# Editing an antibody Fv against the flagellar chaperone FliS

The target, the flagellar secretion chaperone FliS from Zetaproteobacteria: MTGYKAYQGNQVDGATPLGLVLLTYDALYKSLGRARLGVESKDMMLESEQTARALEALIELSTSLNMEEGGEVAVNLARLYIYMNERLVSDMCSGSVVAIDETMALTQTLRDAWKGLDDRQRKPAMRSQASMGGMQTATAAYGY

The starting antibody Fv: VH: QVQLQQSGTELKKPGASVKISCKATGYTVILHATEWIKQRPGHGLEWIGEIFPLFASINYNENFKGKATFTANTSSNTVYMQLSSLTSEDSAVYYCARTQNGTTIIYWGQGTLVTVSA VL: DIVMTQSQKFMSTSVGDRVSVTCKASQNIGNKLAWYQEKPGQSPKTLIYSTSNRLSGVPDRFTGSASGTDFTLTITNVQSEDLAEYFCQQTYALPNTFGGGTKLEIK

Here is the predicted structure of the unmutated complex.
């Protein structure tokens, strides 16, 4: 994630800015899956370590938000990341996978949402100015 | 279980407007694009546009700009489409639908019949 | 706008047969094509996305394929419940246009 953190609001190394957001969601999802395995196998070290990595990914997603240019989208994302963080912390070492499963589902939903937006952005020459408005705001949330 | 429940049949006179609701259960409308589709007998399916509240994004098919207006009420988990200045050409079944994996529609509402007659 | 053409408006077949519904895009759309089934009196139902990926719960006798801009929904071992209208839709560029539909009749 060095490229993502180093280039807040800018193009990051070796990937599109949206591509790096998607990679961070993939890392978050992977850490949550491994934390889930830790809960199921009663391996508190694995659960702790992987939950901490998931929380680090959420912090990176939150701190990389461009609140000045991202408008309502940046605020909505920030609130959602805070919720996910609180859920994970609340259920940590409780023996329950409920918060992990909820957070994994949200992570996948967010990943799909950004991918859908990215797919629309790739459309050549046929887009009107009006059709770009929401997309510009969404990418501005991460300086894209 | 994901469901999209649309408001019921509408009978309208030319020049009136209509507002169709689409209430989602099993997911939050904020996190997904909601598509609107028109079906006239013998004319197949026509994409009206979409609303994606998370991204504050609304896209209209050019043919429906000025005709259709999308809004969302996130507290009631409901999306709306208003059709203005109704003509007989607006008589159709209207569907709301939710996407997954980008722009692919996975879940369909039950449809709302709008009939416009003098 | 990308035009999606389903050249056959009506097709007739018998139970047990193999039938192919075709859809042609007016430009390259990659694999961004979906197929829908609309049975009489019911809402459309998604069968296939990204050209060839069946949705969960769709029988494996429905398959999707493509050659260039020519897309095909193949139904093998046709059943009486396959009586429906079939639509393609491109999901490559806005507006996400539909084909005109193909009504499949079962004898």
């Amino acid at each position: 994630m060095t490229g993502y953190k180093a280039y807040q609001g800018n193009q990051v190394d070796g990937a599109t800015p949206l591509g790096l957001v998607l990679l961070t969601y993939d890392a978050l999802y992977k850490s949550l899956g491994r934390a889930r395995l830790g809960v199921e196998s009663k391996d508190m070290m694995l659960e702790s370590e992987q939950t901490a990595r998931a929380l680090e990914a959420l912090i990176e997603l939150s701190t990389s938000l461009n609140m000045e240019e991202g408008g309502e989208v940046a605020v909505n994302l920030a609130r959602l990341y805070i919720y996910m963080n609180e859920r994970l912390v609340s259920d940590m070492c409780s023996g329950s996978v409920v918060a992990i499963d909820e957070t994994m589902a949200l992570t996948q939903t967010l990943r799909d949402a950004w991918k859908g937006l990215d797919d629309r952005q790739r459309k050549p020459a046929m887009r009107s100015q009006a059709s770009m408005g929401g997309m510009q705001t969404a990418t501005a949330a991460y300086g894209y | 279980q994901v469901q999209l429940q649309q408001s019921g049949t509408e009978l309208k006179k030319p020049g009136a407007s209509v507002k169709i609701s689409c209430k989602a259960t099993g997911y939050t409308v904020i996190l997904h694009a909601t598509e609107w589709i028109k079906q006239r007998p013998g004319h197949g399916l026509e994409w009206i546009g979409e609303i994606f509240p998370l991204f504050a994004s609304i896209n209209y098919n050019e043919n429906f700009k000025g005709k259709a207006t999308f809004t969302a009420n996130t507290s009631s988990n409901t999306v709306y489409m208003q059709l203005s200045s109704l003509t007989s050409e607006d008589s159709a079944v209207y569907y709301c639908a939710r996407t997954q994996n980008g722009t692919t529609i996975i879940y369909w509402g039950q449809g709302t019949l709008v009939t416009v007659s003098a | 706008d990308i035009v999606m053409t389903q050249s056959q408006k009506f097709m007739s077949t018998s139970v047990g047969d193999r039938v192919s519904v075709t859809c042609k895009a007016s430009q390259n759309i990659g694999n961004k094509l979906a197929w829908y089934q609309e049975k009489p009196g019911q809402s459309p139902k998604t069968l296939i996305y990204s050209t060839s990926n069946r949705l969960s719960g769709v029988p494996d006798r429905f398959t999707g394929s493509a050659s260039g801009t020519d897309f095909t929904l193949t139904i093998t071992n046709v059943q009486s419940e396959d009586l429906a209208e079939y639509f393609c839709q491109q999901t490559y560029a806005l507006p996400n246009t539909f084909g005109g539909g193909t009504k499949l009749e079962i004898k």

The site spans a helical face of FliS, including L77, T109, A113, W114, L117 and R120, and a following loop that includes R122, K123 and S131. The starting heavy chain meets mainly the helices, while the light chain lies beside the loop.

All structures and effects here are computed by comparing modelled interfaces, and none is measured. Each design is made from, and compared with, the best one so far, called the template. Antibody residues are labelled heavy-chain or light-chain, and all other residues belong to the target. Numbering runs sequentially along each chain rather than following an antibody scheme.

## 1. What does heavy-chain T103Q do?

With T103Q in heavy-chain CDR-H3, the design is predicted to bind worse. The original threonine rests against the target's R120, whereas glutamine finds no lasting partner. The effect spreads: heavy-chain E35 loses its salt bridge to R120, and heavy-chain E50 no longer lies against that arginine. The longer side chain may disturb the way the surrounding residues hold R120. The starting Fv remains the template.

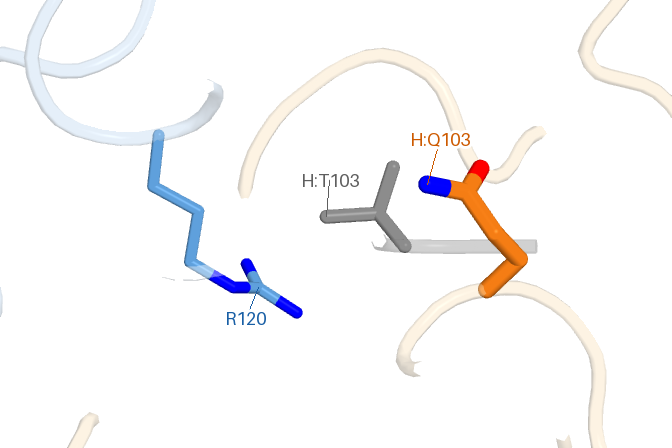
Heavy-chain T103Q beside the target's R120, with the old side chain in gray, the new one in orange and target residues in blue. In every panel, a dashed line is a polar contact in that particular model; some don't hold up in repeat predictions, and the text doesn't count them.

## 2. How does heavy-chain T103N compare?

Heavy-chain T103N is predicted to bind about as well as the template. Asparagine keeps threonine's contact with R120 and adds a hydrogen bond to it. Since asparagine is glutamine's shorter relative, the difficulty in design 1 seems to be length rather than the amide group. The extra hydrogen bond brings no clear benefit, and the edit is not kept.

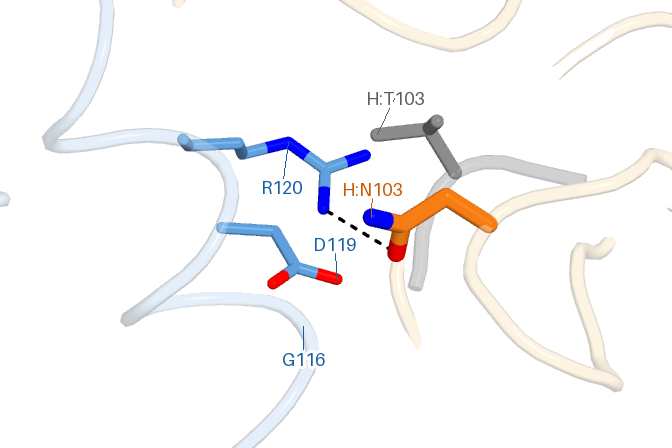
Heavy-chain T103N with the target's G116, D119 and R120.

## 3. What happens with heavy-chain F55K?

Predicted binding is far worse with heavy-chain F55K. In the template, this CDR-H2 phenylalanine sits against A113, W114, L117 and A138, a nonpolar patch well suited to an aromatic ring. With lysine, the model cannot place the antibody reliably, so there are no new contacts to interpret. Exchanging a flat ring for a flexible, charged chain probably sacrifices both fit and hydrophobic burial. The template stays.

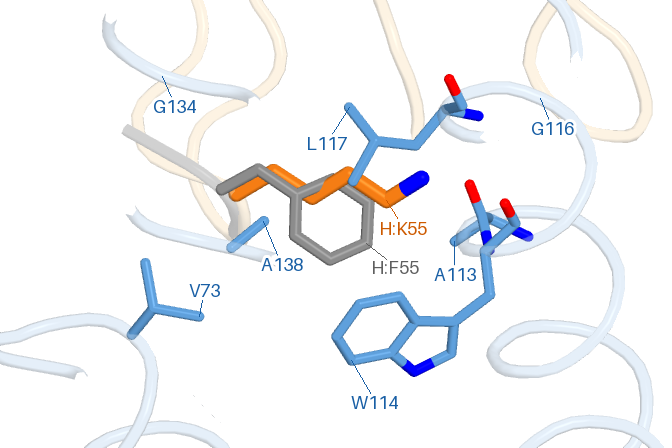
Heavy-chain F55K, laid onto the earlier design's pose, with target residues including A113, W114, L117 and A138.

## 4. And with heavy-chain F55V?

The heavy-chain F55V design is also predicted to bind far worse, and its position on the target is again uncertain. Valine is nonpolar, so removing the charge does not solve the problem. Its short, branched side chain presumably cannot span the patch from A113 to A138 as the ring does. Phenylalanine is retained.

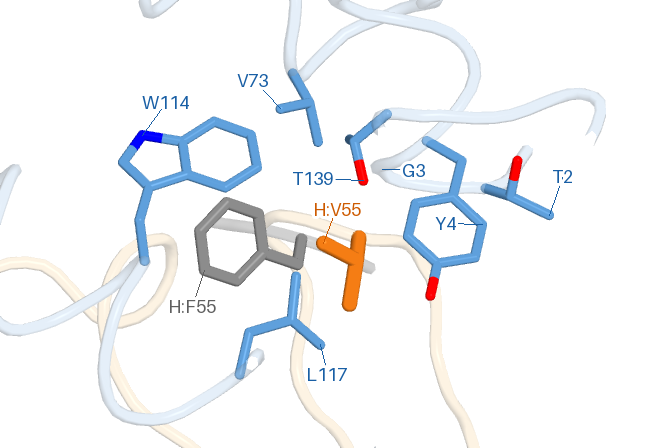
Heavy-chain F55V with target residues including V73, W114 and L117.

## 5. What follows from heavy-chain F52W/N59S with light-chain A93L/L94I?

Together, heavy-chain F52W/N59S and light-chain A93L/L94I are predicted to bind worse. In CDR-H2, tryptophan keeps the contact with A113 and reaches G116, while the shorter serine only grazes S131. In CDR-L3, the new leucine meets A125 and M126 where alanine met K123, and the isoleucine settles against M126.

These gains come with a shift of the whole antibody. Heavy-chain E35 loses its salt bridge to R120, and heavy-chain E50 and T103 no longer rest against it. That loosening resembles design 1 and may explain the result, though no single edit can be blamed. None is carried forward.

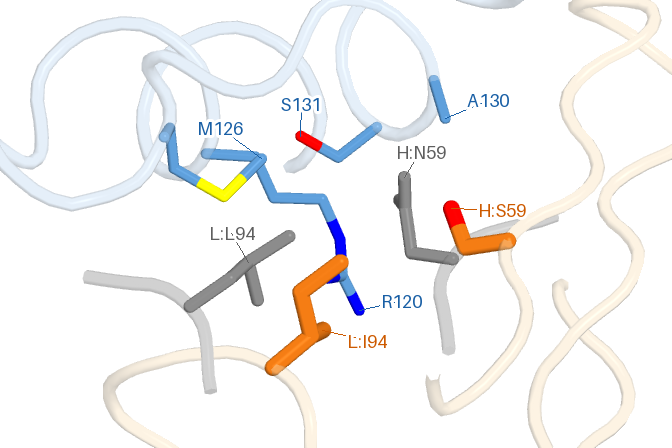
Light-chain L94I and heavy-chain N59S with the target's R120, M126, A130 and S131.

## 6. What is the effect of heavy-chain I30F?

Heavy-chain I30F is predicted to bind better. The isoleucine in CDR-H1 has no steady partner, but the longer phenylalanine reaches N76 on a target helix. Elsewhere, heavy-chain F52 comes against R120, heavy-chain T99 forms a hydrogen bond to it, and light-chain I2 meets P124. The ring appears to cover unused surface and may help seat the rest of the Fv. This design becomes the template.

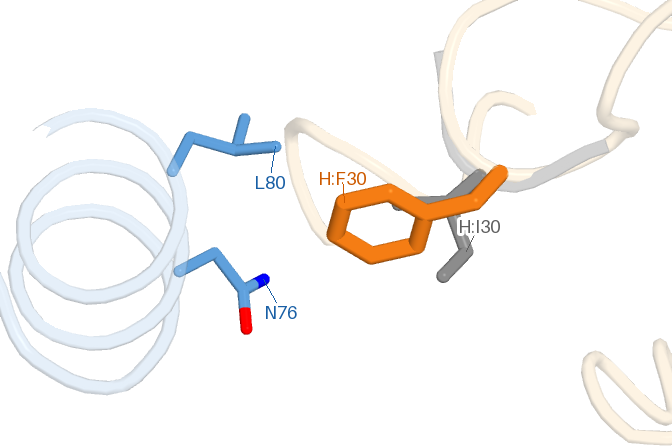
Heavy-chain I30F with the target's N76 and L80.

## 7. How does heavy-chain L54K fare?

The prediction for heavy-chain L54K is far worse binding. In the template, this CDR-H2 leucine touches L110 while its backbone forms a hydrogen bond to N76. The lysine variant yields no dependable binding arrangement. Lysine has the same backbone groups, so the likely difficulty is bringing a charge into a leucine-rich part of the target. The edit is dropped.

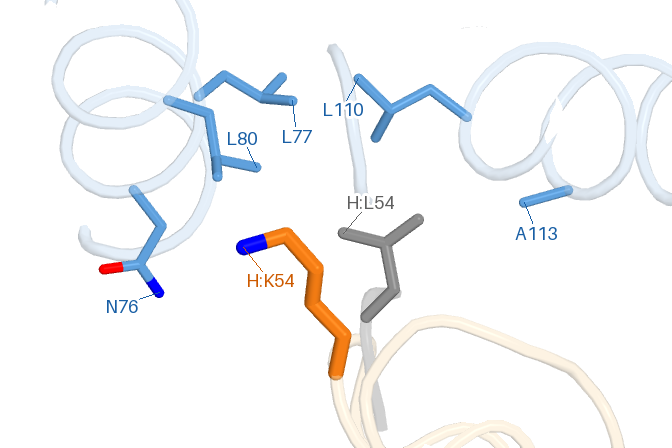
Heavy-chain L54K with the target's N76, L77, L80, L110 and A113.

## 8. What about heavy-chain L31Y/L54V/I58T with light-chain Y92N?

Combining heavy-chain L31Y/L54V/I58T with light-chain Y92N gives a design predicted to bind far worse. In the template, heavy-chain L31 lies against T109, heavy-chain L54 engages N76 and L110, and heavy-chain I58 brushes S131. Light-chain Y92, in CDR-L3, both leans on R122 and makes a backbone hydrogen bond to it.

The edited complex is too uncertain to show what replaces these contacts. A bulkier residue at T109, a shorter one at L110 and the loss of a ring beside R122 could each contribute, but their effects cannot be separated. The template is unchanged.

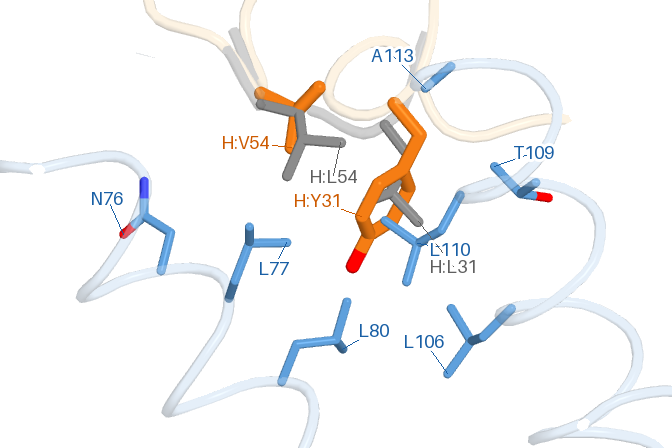
Heavy-chain L31Y/L54V with target residues including N76, L80, T109 and L110.

## 9. What does heavy-chain F55Y change?

Heavy-chain F55Y is predicted to bind far worse. Tyrosine adds only a hydroxyl to the ring that lies against A113, W114, L117 and A138, yet the model no longer settles on a trustworthy complex. The patch may have neither room nor a hydrogen-bond partner for that group. Taken with lysine and valine, this suggests a need for both the right shape and a wholly nonpolar side chain. Phenylalanine stays.

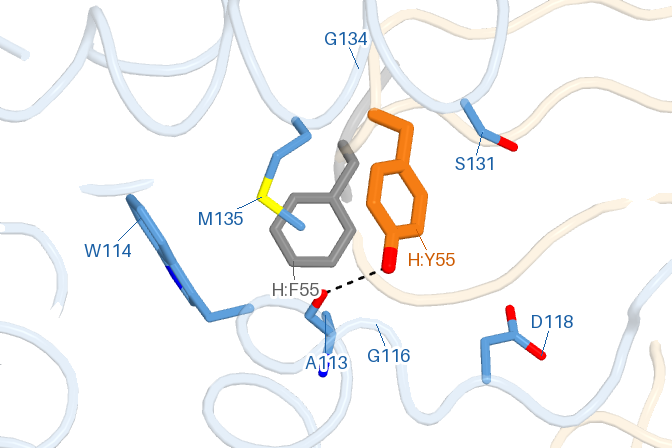
Heavy-chain F55Y with target residues including A113, W114, G116 and G134.

## 10. Where does heavy-chain A56V lead?

With heavy-chain A56V, the Fv is predicted to bind better. Alanine at this CDR-H2 position only skims E72, V73 and G134, while valine makes full contact with E72 and V73. Heavy-chain L31 also gains L80, although heavy-chain S57 loses its hold on G134. The added methyl groups probably close a small gap against V73 and the nonpolar stem of E72. The template now carries heavy-chain I30F/A56V.

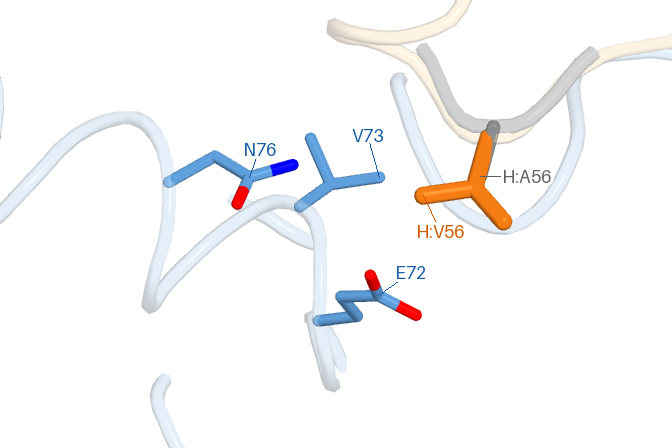
Heavy-chain A56V with the target's E72, V73 and N76.

## 11. What does light-chain N96W do?

Light-chain N96W leaves predicted binding about the same. The CDR-L3 asparagine has no consistent target contact, whereas tryptophan reaches R120, and aromatic rings are common partners for arginine. The backbones of heavy-chain N101 and G102 also gain hydrogen bonds to D112. However, heavy-chain F52 and T99 both lose their contacts with R120, so gains and losses may cancel. The edit is not adopted here.

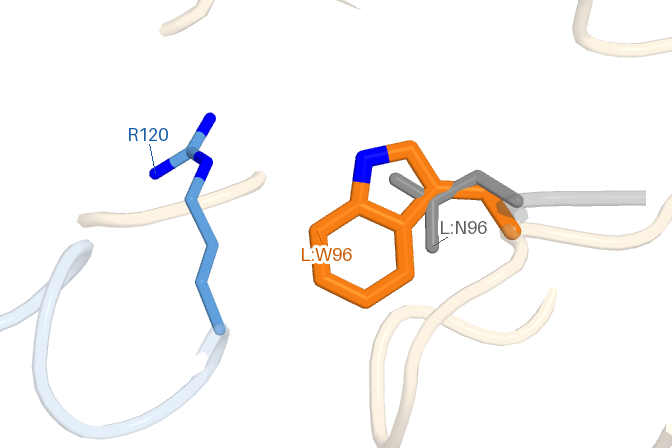
Light-chain N96W with the target's R120.

## 12. How does heavy-chain A33F behave?

The heavy-chain A33F design is predicted to bind much like the template. Alanine in CDR-H1 only just reaches R120, while phenylalanine lies against both L117 and R120. Heavy-chain L54 gains close contact with N76 and L77 as well. In exchange, heavy-chain F52 and T99 let go of R120, and heavy-chain T103 no longer rests against D119. This looks like another even trade, and the template stays as it is.

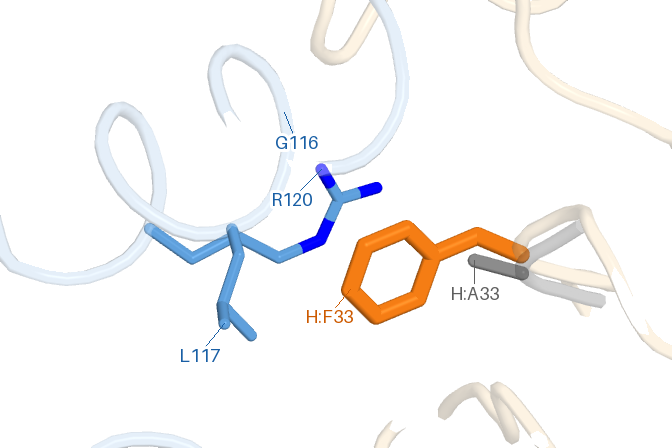
Heavy-chain A33F with the target's G116, L117 and R120.

## 13. What happens with heavy-chain F52N?

Heavy-chain F52N is predicted to bind worse. The CDR-H2 phenylalanine touches both A113 and R120 in the template, and asparagine holds neither. A small polar side chain probably leaves that stretch of helix uncovered. Size alone may not be enough, since tryptophan here was part of design 5, though the other edits there obscure its role. The edit is discarded.

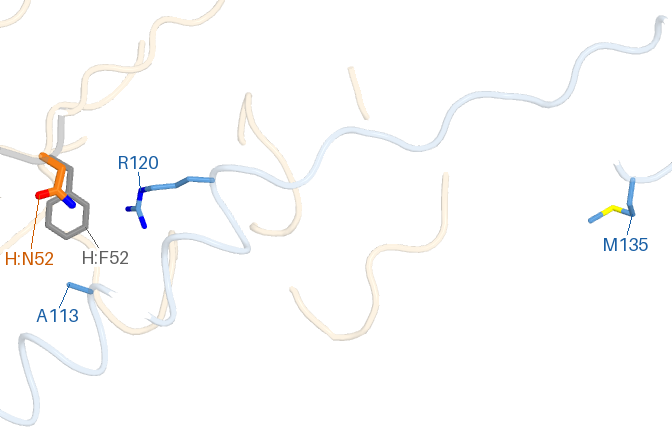
Heavy-chain F52N with the target's A113, R120 and M135.

## 14. What is the effect of light-chain A93D?

Predicted binding is worse for light-chain A93D. The CDR-L3 alanine nestles against R122, K123 and P124 in the target loop. An acid might seem a natural partner for the two basic residues, but aspartate keeps only the K123 contact and forms no salt bridge.

The backbones of heavy-chain N101 and G102 gain hydrogen bonds to D112, while heavy-chain F52 and G102 lose their contacts with R120. A close fit to the loop seems to matter more here than opposite charge. Alanine is kept.

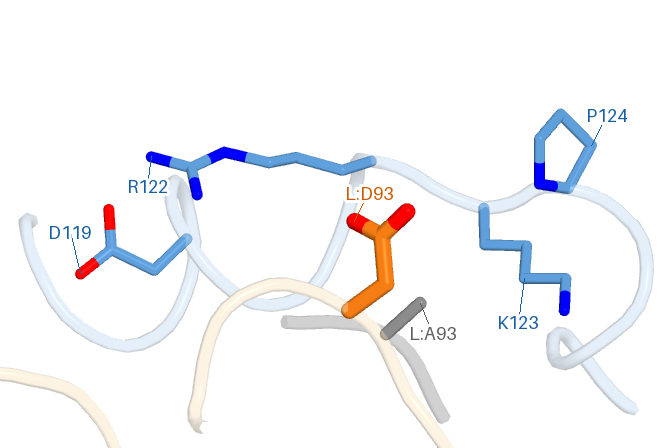
Light-chain A93D with the target's D119, R122, K123 and P124.

## 15. What comes of heavy-chain H32Y/A33F/T104N with light-chain N96W?

Heavy-chain H32Y/A33F/T104N plus light-chain N96W is predicted to bind better. In CDR-H1, tyrosine keeps histidine's contact with T109 and adds a hydrogen bond, while the new phenylalanine covers G116, L117 and R120. The light-chain tryptophan also meets R120. Heavy-chain position 104, in CDR-H3, has no stable target contact before or after.

Heavy-chain L54 now lies against N76, L77 and L80. As in design 12, heavy-chain F52 and T99 lose R120, and heavy-chain T103 stops resting against D119. Heavy-chain A33F and light-chain N96W each made little difference alone, so the gain could come from their pairing, from the other edits, or from a mixture. All four enter the template.

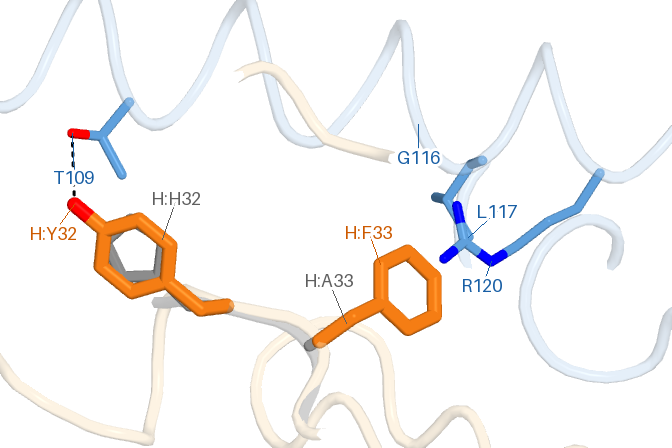
Heavy-chain H32Y/A33F with the target's T109, G116, L117 and R120.

## 16. How does heavy-chain Y32Q/L54F/F55V with light-chain P95S fare?

The design with heavy-chain Y32Q/L54F/F55V and light-chain P95S is predicted to bind far worse. Glutamine loses the tyrosine's hold on T109. The new phenylalanine gives up leucine's contacts with N76 and L80, keeps L77, and reaches L110, A113 and W114. The neighbouring valine no longer meets A113 or W114, touching V73, L117, G134 and A138 instead. Light-chain position 95 has no steady partner either way.

The antibody shifts, gaining contacts such as heavy-chain F52 with L117, but heavy-chain V56 loses V73 and heavy-chain T103 loses its hydrogen bonds to D119 and R120. Design 4 makes heavy-chain F55V a likely contributor, and a ring one position earlier does not appear to compensate. The template stands.

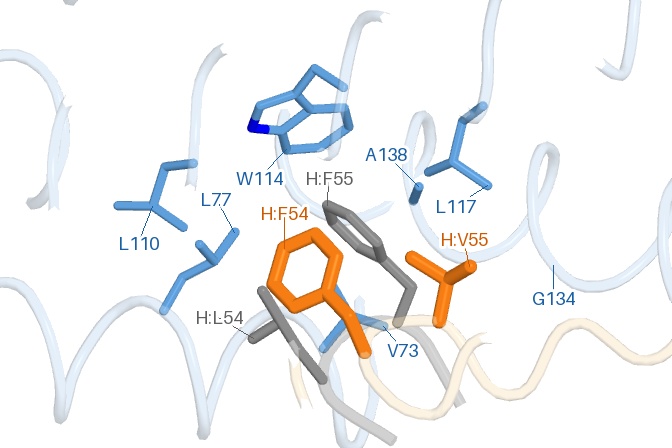
Heavy-chain L54F/F55V with target residues including V73, L77, L110, W114 and L117.

## 17. What does heavy-chain L31F/F55L/S57A/G102S do?

Heavy-chain L31F/F55L/S57A/G102S is predicted to bind far worse. The new phenylalanine adds L106 to the existing L80 and T109 contacts, and the CDR-H3 serine adds a hydrogen bond to D119 while keeping the backbone bond to R120. Alanine, like the serine it replaces, only brushes L117.

The new leucine keeps A113, W114 and L117 but falls short of V73 and A138. Heavy-chain Y32 also stops lying against T109, and heavy-chain L54 loses L77 and L80. Poorer coverage of the nonpolar face plausibly outweighs the gains, although no edit is isolated. These edits are left out.

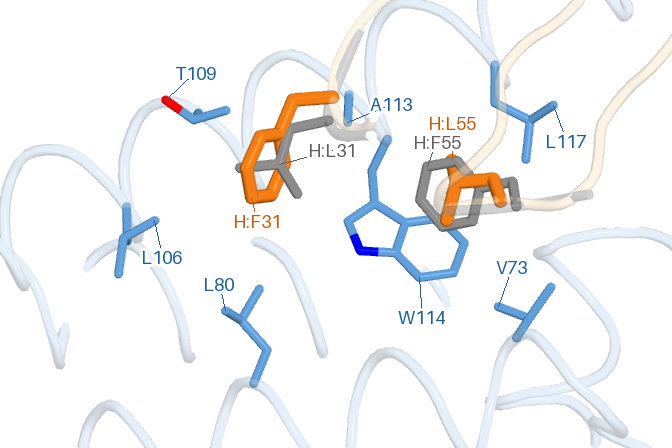
Heavy-chain L31F/F55L with target residues including V73, L80, L106, T109, W114 and L117.

## The resulting Fv

Design 15 is the best overall, carrying heavy-chain I30F/H32Y/A33F/A56V/T104N and light-chain N96W. It is predicted to bind far better than the starting Fv, with a confidently modelled interface.

Its sequence: VH: QVQLQQSGTELKKPGASVKISCKATGYTVFLYFTEWIKQRPGHGLEWIGEIFPLFVSINYNENFKGKATFTANTSSNTVYMQLSSLTSEDSAVYYCARTQNGTNIIYWGQGTLVTVSA VL: DIVMTQSQKFMSTSVGDRVSVTCKASQNIGNKLAWYQEKPGQSPKTLIYSTSNRLSGVPDRFTGSASGTDFTLTITNVQSEDLAEYFCQQTYALPWTFGGGTKLEIK

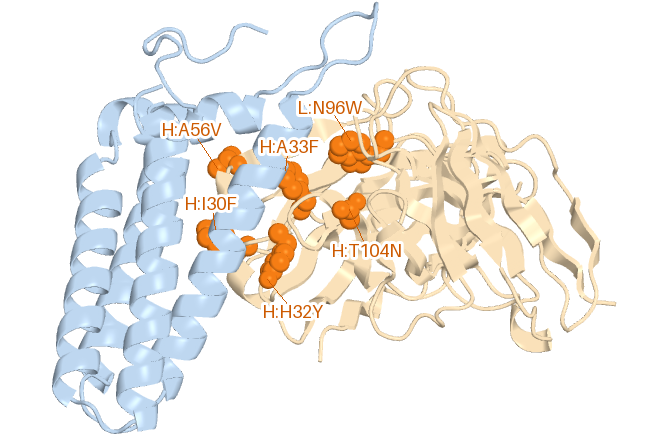
The whole final complex, with the target in pale blue, the binder in pale orange and the side chains that differ from the start as orange spheres.

## What FliS asks of a binder

The predictions favor close nonpolar coverage of the helical face. Heavy-chain F55 fits the patch formed by V73, A113, W114, L117 and A138, and every design replacing it is predicted to bind far worse. Beside it, they favor leucine at heavy-chain 54 against N76, L77 and L80, and phenylalanine at heavy-chain 52 against A113. The individually supported gains fill gaps nearby: heavy-chain F30 against N76, and heavy-chain V56 against E72 and V73. Heavy-chain L31 and Y32 cover T109, though neither is tested alone.

The other modelled anchor is R120. It forms salt bridges with heavy-chain E35 and E50 and hydrogen bonds with heavy-chain G102 and T103, with the rings of heavy-chain F33 and light-chain W96 alongside. Heavy-chain 103 appears to suit a short polar side chain. Along the target loop, light-chain T91 and Y92 make backbone hydrogen bonds to R122, and the small light-chain A93 fits against P124.

The predictions argue against lysine at heavy-chain 54 or 55, a smaller or hydroxyl-bearing replacement for heavy-chain F55, asparagine at heavy-chain 52, glutamine at heavy-chain 103 and aspartate at light-chain 93. They favor new contacts that leave the nonpolar face covered and R120 securely held.